Student: The target is an HTH marR-type domain-containing protein from Bacillota: MFQKDIEVEYGLRAPTATNMLKEMVRNGLIVRQPTVYDNRLKQIIPTAKAHEFETQILADINGLEQRMTRRITTDDLNTFLSVVDQMLLNLAD

The starting design is a 67-residue minibinder: MIAKKLEKAIKSGDSEARAILISYKLSRLKRKIRRKKGSPTKEQILFDILLDIMFALAAERIKKRSQ

Here is the predicted structure of the unmutated complex.
């Protein structure tokens, strides 16, 4: 994941994206570094702290998903996800 | 791409991959709806970026364990 990917995904100009990513660096969640072959590309690398948050968030997500999908068939769930995909396409910038 | 990695694991029966995919797609939909209703705050954008990083970490870990 590179800073440019964040700029494109969120519609941010480069200085704005830089400031937001610096906030995440200051909070210890990521580091930004040039790649070995192209120092113009800033790679976003999650820290050990971000990995700890991932573990907790995924445990919470697993528990909630099991409760949310109770008594929903696999076919109905797949249809729901397809509808969400179409909604995302309809709202594409 | 996050969704592609998760979809492959779901076909192999990975229930964690399904949970993460549902949350990922709902997070994206909520974000797009919020942007249509008004401009997101700096704090909302930072939170959304953090969530995308977390989803990318999860997708990569799930991909590695299915090898």
């Amino acid at each position: 994941m590179f800073q440019k990917d964040i700029e494109v995904e969120y519609g941010l100009r480069a200085p704005t994206a830089t400031n937001m990513l610096k906030e995440m660096v200051r909070n210890g969640l990521i580091v930004r570094q040039p790649t070995v072959y192209d120092n113009r590309l800033k790679q976003i690398i999650p820290t050990a702290k971000a990995h700890e948050f991932e573990t907790q968030i995924l445990a919470d997500i697993n528990g909630l998903e099991q409760r949310m999908t109770r008594r929903i068939t696999t076919d109905d769930l797949n249809t729901f996800l397809s509808v969400v995909d179409q909604m995302l396409l309809n709202l594409a910038d | 791409m996050i969704a592609k990695k998760l979809e492959k694991a779901i076909k192999s029966g990975d229930s964690e991959a399904r949970a993460i995919l549902i949350s990922y797609k709902l997070s994206r939909l909520k974000r797009k709806i919020r942007r249509k209703k008004g401009s997101p705050t700096k704090e909302q954008i930072l939170f959304d970026i953090l969530l995308d990083i977390m989803f990318a970490l999860a997708a990569e870990r799930i991909k590695k364990r299915s090898q």

How does it sit?

Tutor: Its second helix lies against target Leu77, Phe80, Val84 and Leu88, while its third covers target Tyr10, Met20, Met24 and the stretch from Ala50 to Ile61. These structures are computed, so every binding effect is a prediction rather than a measurement. The best design so far, which each mutant is built from and compared with, is called the template.

Student: Binder Asp52 hydrogen-bonds to target Tyr10 but sits near the like charge of target Glu9. Would Asp52Trp make the binder better?

Tutor: Probably not; it looks unchanged. Tryptophan packs against target Met1, Asp5, Ile6, Glu9 and Tyr10, but the lost hydrogen bond and lost packing elsewhere may cancel that gain.

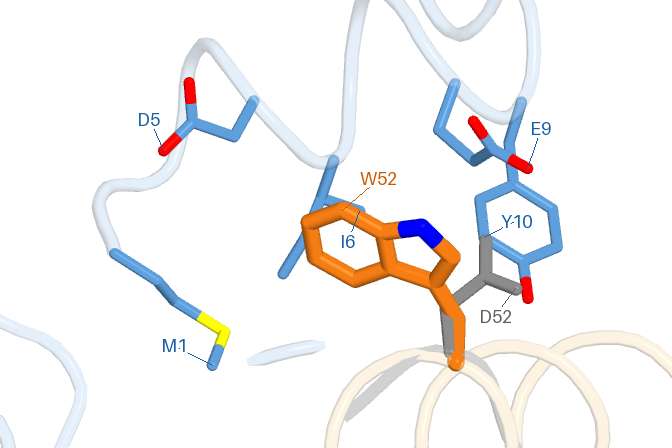
Asp52Trp near target Glu9 and Tyr10, with the old side chain gray, the new one orange and target residues blue. In every panel, a dashed line is a polar contact in that particular model; the text follows the consensus of the predictions, so the two can differ.

Student: Binder Ile53 touches target Met1, Met24 and Pro46, and binder Phe55 touches target Ile61. Is Ile53Val/Phe55Met better, worse or the same?

Tutor: Worse, by prediction, with no reliable placement on the target. Both substitutions trim hydrophobic side chains, so either could loosen the fit.

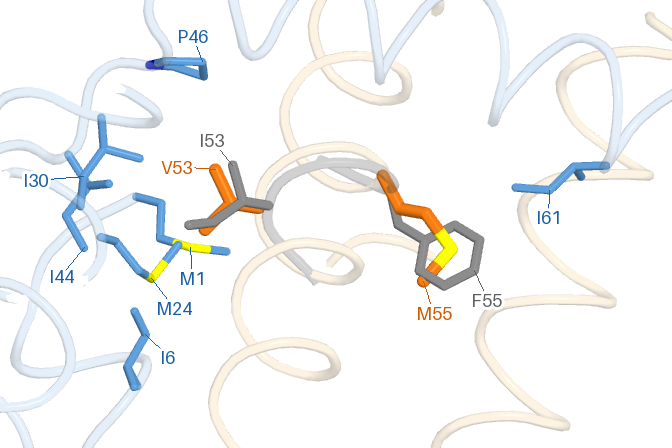
Ile53Val/Phe55Met with target Met24, Pro46 and Ile61.

Student: Binder Ala19 rests on target Asn62 and Glu65. Which direction does binding move with Ala19Gly?

Tutor: Predicted binding stays about flat. Glycine only grazes those residues, suggesting that the methyl group contributes little.

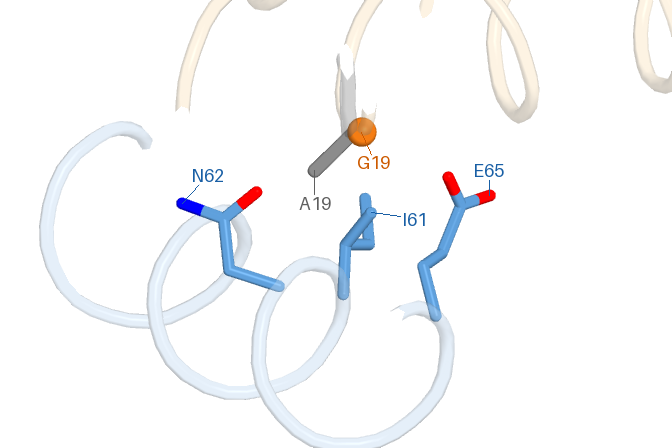
Ala19Gly beside target Asn62 and Glu65.

Student: Binder Arg31 forms a salt bridge with target Glu9 and leans on target Tyr10. Would Arg31Leu help?

Tutor: Probably not; it looks worse, and its position on the target is uncertain. Leucine cannot pair with glutamate, which may be the cost.

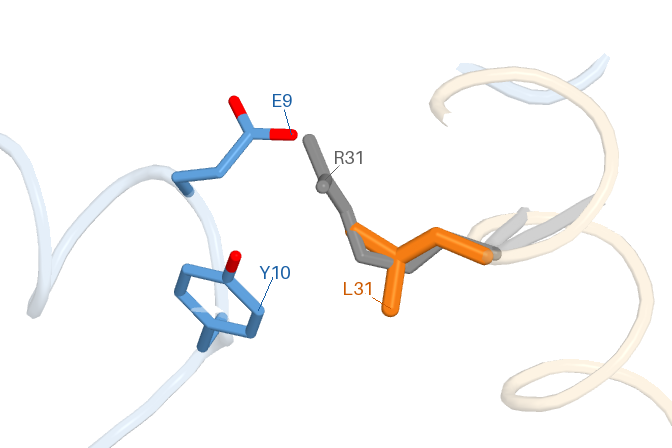
Arg31Leu near target Glu9 and Tyr10.

Student: Binder Ile20 meets target Leu58, and binder Phe55 meets target Ile61. How does Ile20Trp/Phe55Ile compare with the template?

Tutor: It is predicted to be worse, with no dependable pose. Tryptophan may crowd the interface, or the aromatic ring at 55 may be missed.

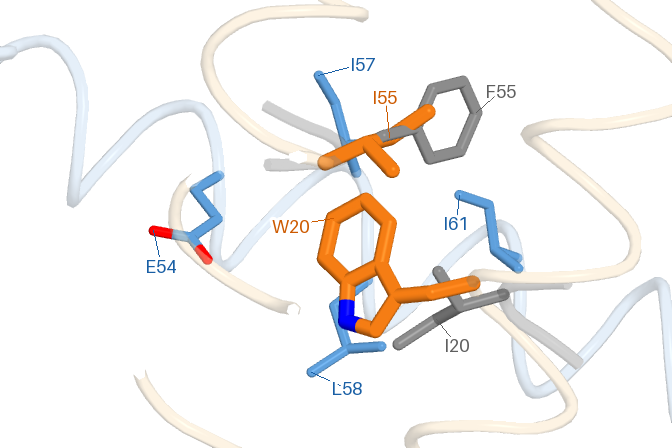
Ile20Trp/Phe55Ile with target Leu58 and Ile61.

Student: Binder Arg18 lies against target Leu77. Which way does binding go with Arg18Glu?

Tutor: Downward in the prediction, which settles on no clear pose. Target Glu65 is nearby, so a negative charge may be repelled, and the shorter side chain offers less packing.

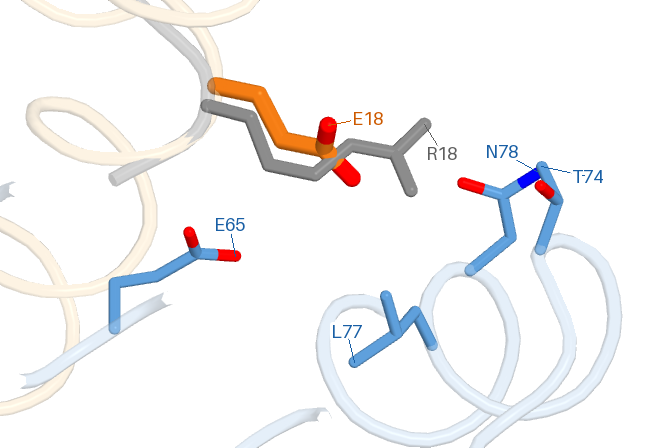
Arg18Glu near target Glu65 and Leu77.

Student: Besides that arginine's contact with target Leu77, binder Leu57 touches target Pro46, His51 and Glu54. Would Arg18Asn/Leu57Phe be an improvement?

Tutor: Probably not; it looks worse and cannot be placed reliably. Losing arginine again could explain it, though a rigid ring at 57 might also fit poorly.

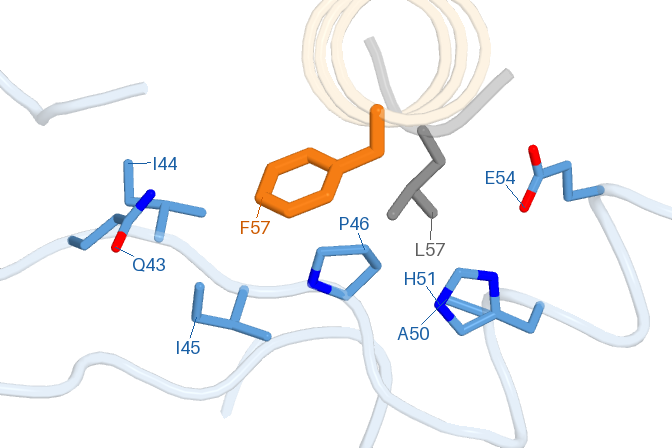
Leu57Phe among target Pro46, His51 and Glu54.

Student: Binder Ile20 contacts target Leu58, and binder Ile45 contacts target Leu12 and Met20. Is Ile20Leu/Ile45Trp better, worse or the same?

Tutor: Worse, as modelled, and the pose is doubtful. The bulky tryptophan is the more obvious suspect, but neither substitution appears alone.

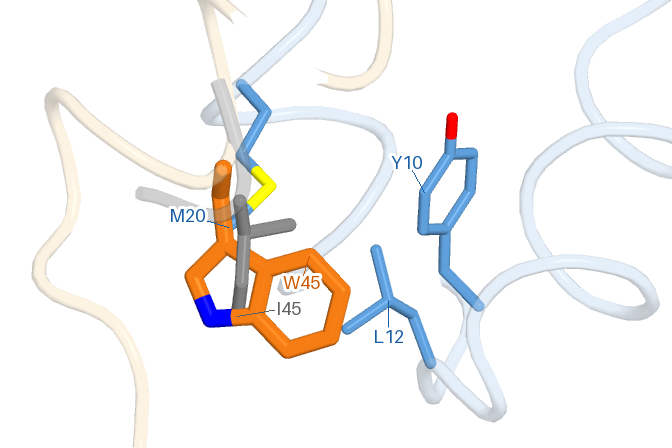
Ile45Trp near target Tyr10, Leu12 and Met20.

Student: Binder Leu21 grazes target Leu81, and binder Lys42 rests on target Met20. Where does Leu21Val/Lys42Arg take binding?

Tutor: Nowhere; the prediction is essentially level. Valine makes no lasting contact, while arginine keeps target Met20 and adds a salt bridge to target Glu23. Such a bridge may gain little if water competes for the charges.

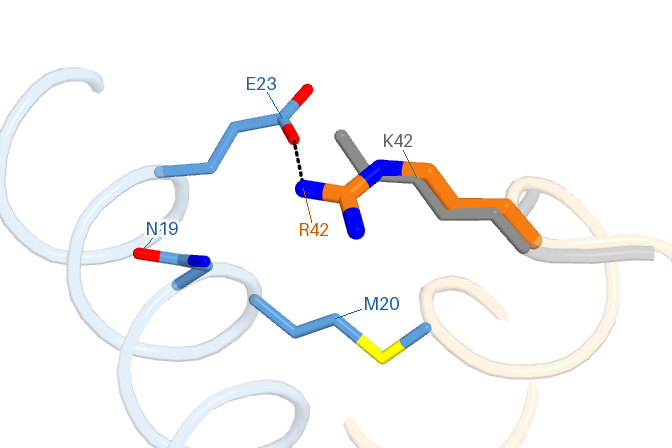
Lys42Arg beside target Met20 and Glu23.

Student: Binder Lys36 touches target Leu91 and pairs with target Asp93. Binder Ile45 touches target Leu12 and Met20, and binder Ala58 touches target Leu58, with a backbone hydrogen bond to target Glu54. Would Lys36Arg/Ile45Gly/Ala58Gln improve things?

Tutor: Probably not; it looks far worse, without a trustworthy pose. Glycine removes a side chain and tends to weaken helices, and glutamine may crowd alanine's spot, but the effects cannot be separated.

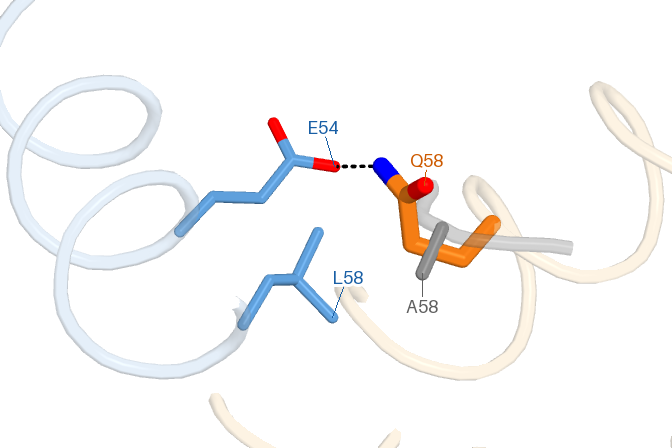
Ala58Gln near target Glu54 and Leu58.

Student: Binder Leu50 sits on target Met24 and Leu29, and binder Leu57 on target Pro46, His51 and Glu54. Is Leu50Phe/Leu57Met better, worse or the same?

Tutor: Better, by prediction, so it becomes the template. Both keep those partners; phenylalanine adds target Phe53 and Ile57, and methionine adds target Ala50. Together they probably fill this largely hydrophobic surface more fully.

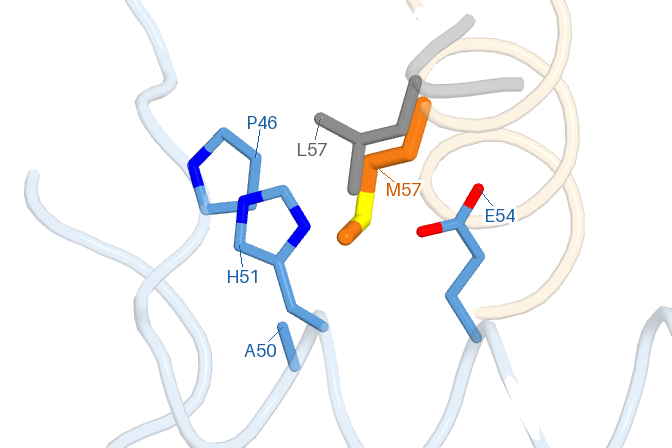
Leu57Met among target Pro46, Ala50, His51 and Glu54.

Student: Binder Ile22 now touches target Glu65 and Leu81, and binder Phe50 has the partners you just described. Which direction does binding move with Ile22Arg/Phe50Leu?

Tutor: Sharply downward, in the prediction. Arginine keeps its neighbours and gains a salt bridge to target Glu65, but leucine retains only target Met24. The lost packing may matter, as may putting a charge beside target Leu81.

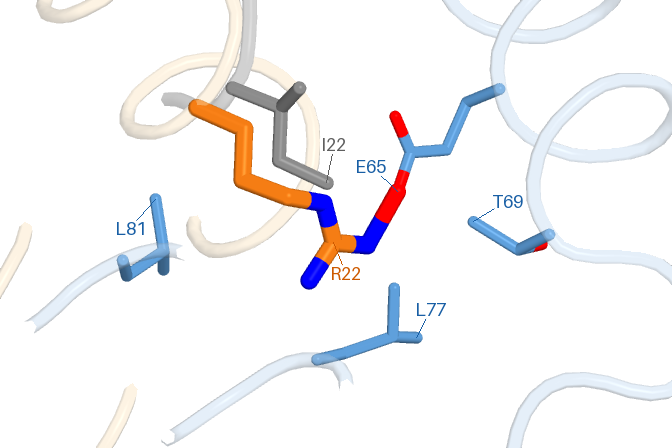
Ile22Arg near target Glu65, Leu77 and Leu81.

Student: In this template, binder Arg28 pairs with target Glu9 and touches target Leu88, while binder Ile33 brushes target Leu91. Would Arg28Ala/Ile33Phe help?

Tutor: Probably not; it looks worse. Alanine still reaches target Leu88 but loses the salt bridge, and phenylalanine finds no stable partner. Binder Arg31 and Lys32 also lose contacts, so the whole neighbourhood may loosen.

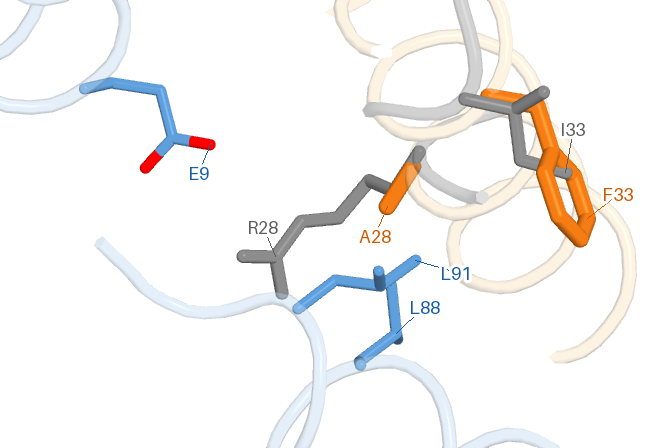
Arg28Ala/Ile33Phe with target Glu9, Leu88 and Leu91.

Student: Binder Ala56 grazes target Met1, binder Met57 sits among target Pro46, Ala50, His51 and Glu54, and binder Ala58 meets target Glu54 and Leu58. How does Ala56Met/Met57His/Ala58Gln compare?

Tutor: It is predicted to be far worse, with no convincing pose. Both mutants containing Ala58Gln fare badly, hinting at limited room, though the other substitutions could be responsible.

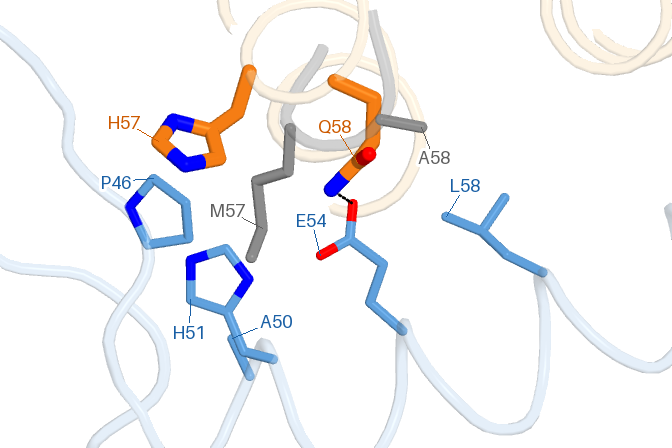
Met57His/Ala58Gln near target Pro46, His51, Glu54 and Leu58.

Student: Back to binder Ile22, against target Glu65 and Leu81. Which way does binding go with Ile22Tyr?

Tutor: Downward, as computed. Tyrosine keeps both contacts and adds target Phe80, so the contacts alone don't explain it. Perhaps the site suits a compact, nonpolar side chain.

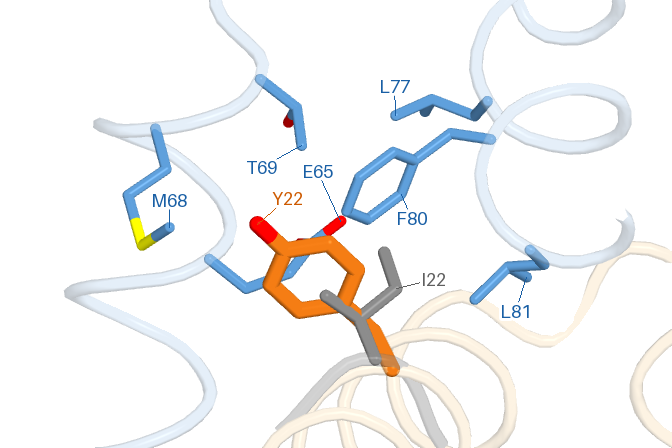
Ile22Tyr among target Glu65, Phe80 and Leu81.

Student: Binder Met54 touches target Ala50, Phe53, Glu54 and Ile57. Would Met54Ile make the binder better?

Tutor: Probably, yes, and this mutant becomes the template. Isoleucine contacts only target Glu54 and Ile57, while binder Leu46 gains target Glu23 and Met24. The stiffer, branched side chain may seat the helix better, though the contacts give no clear reason.

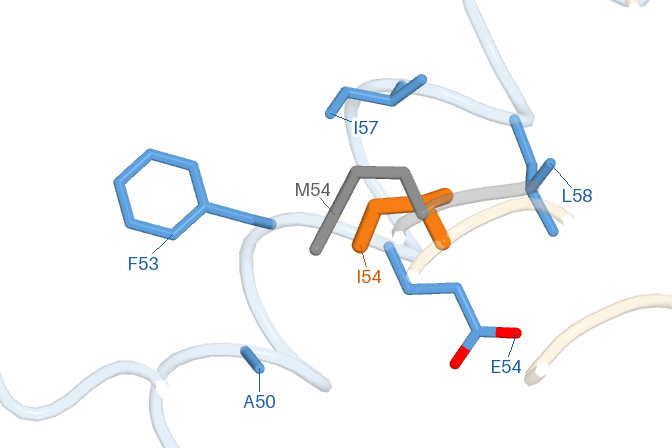
Met54Ile near target Phe53, Glu54 and Ile57.

Student: Binder Ile20 touches target Leu58, binder Ser27 has no regular partner, and binder Arg28 meets target Glu9 and Leu88. Is Ile20Val/Ser27Lys/Arg28Lys better, worse or the same?

Tutor: Better, by prediction, and it is the new template. Valine only skims target Leu58 and Ile61, while binder Lys27 hydrogen-bonds to target Tyr10. Binder Lys28 keeps target Leu88 but drops the salt bridge, so that bridge seems dispensable here. The new hydrogen bond may help, but no substitution earns sole credit.

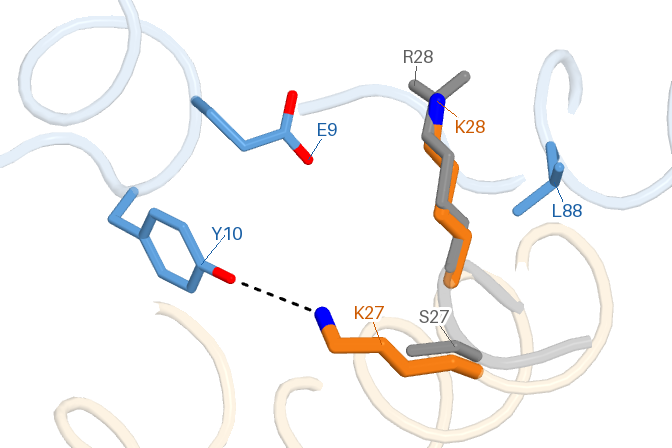
Ser27Lys/Arg28Lys with target Glu9, Tyr10 and Leu88.

Student: Binder Ala19 touches target Glu65, and binder Phe55 touches target Ile61. Binder Arg31 lies on target Tyr10 and holds target Glu9 by a salt bridge and a hydrogen bond to its backbone. Where does Ala19Glu/Arg31Ile/Phe55Met take binding?

Tutor: Steeply downward, in the prediction. Glutamate contacts target Asn62 and Gln66 instead, isoleucine keeps only target Tyr10, and methionine scarcely reaches target Ile61. Losing the link to target Glu9 plausibly contributes, in line with Arg31Leu.

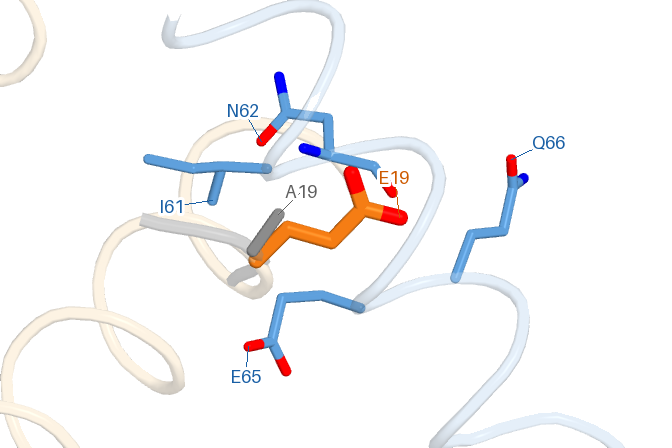
Ala19Glu near target Asn62, Glu65 and Gln66.

Student: Binder Lys5 and Lys63 make no lasting target contact, and binder Ile22 now touches target Glu65, Leu77 and Leu81. Would Lys5Ile/Ile22Tyr/Lys63His be an improvement?

Tutor: Probably not; it looks far worse. The pose shifts, tyrosine merely brushes target Leu64, and binder Arg18 leaves target Leu77. The other new residues remain without partners. Tyrosine is a likely contributor, given its result alone.

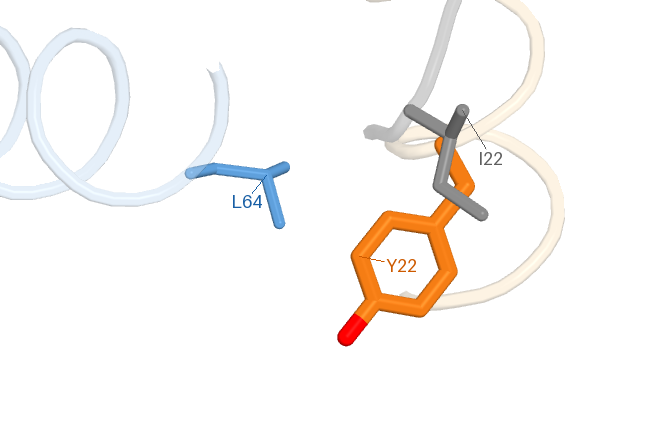
Ile22Tyr near target Leu64, with the old binder laid onto the new pose.

Student: Which design comes out best?

Tutor: The one carrying Ile20Val/Ser27Lys/Arg28Lys/Leu50Phe/Met54Ile/Leu57Met. It has a confidently modelled interface and is predicted to bind far better than the start: MIAKKLEKAIKSGDSEARAVLISYKLKKLKRKIRRKKGSPTKEQILFDIFLDIIFAMAAERIKKRSQ

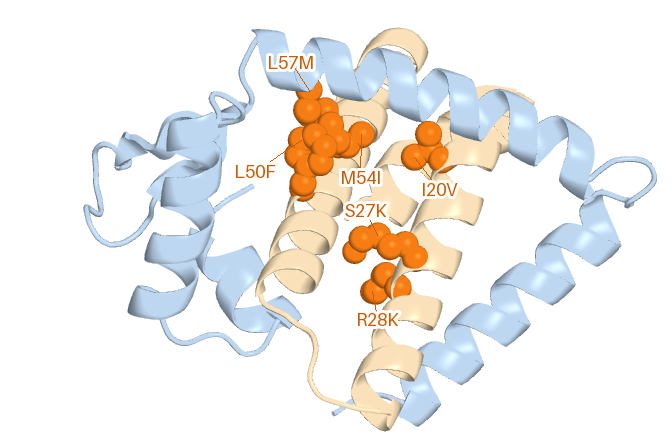
The final complex, with the target pale blue, the binder pale orange and side chains that differ from the start as orange spheres.

Student: What does this target want from a binder?

Tutor: The predictions favor well-fitted hydrophobic side chains along two helices. On the binder's third helix, that means Phe50 against target Leu29 and Phe53, Ile54 against target Ile57, and Met57 beside target Pro46 and His51. Binder Ile45, Ile53, Phe55 and the small Ala58 seem worth keeping, although they change only in combinations. On the second helix, binder Ile22 suits target Leu77 and Leu81, while binder Leu26 and Leu29 cover target Phe80, Val84 and Leu88.

Around that packing, the predictions favor long, positive side chains: binder Arg18 by target Glu65, binder Arg31 by target Glu9, and possibly binder Lys27 by target Tyr10. They argue against a negative charge at binder position 18, a hydrophobic replacement at 31 and tyrosine at 22. Extra contacts alone do not ensure a predicted gain, as Asp52Trp and Ile22Tyr show.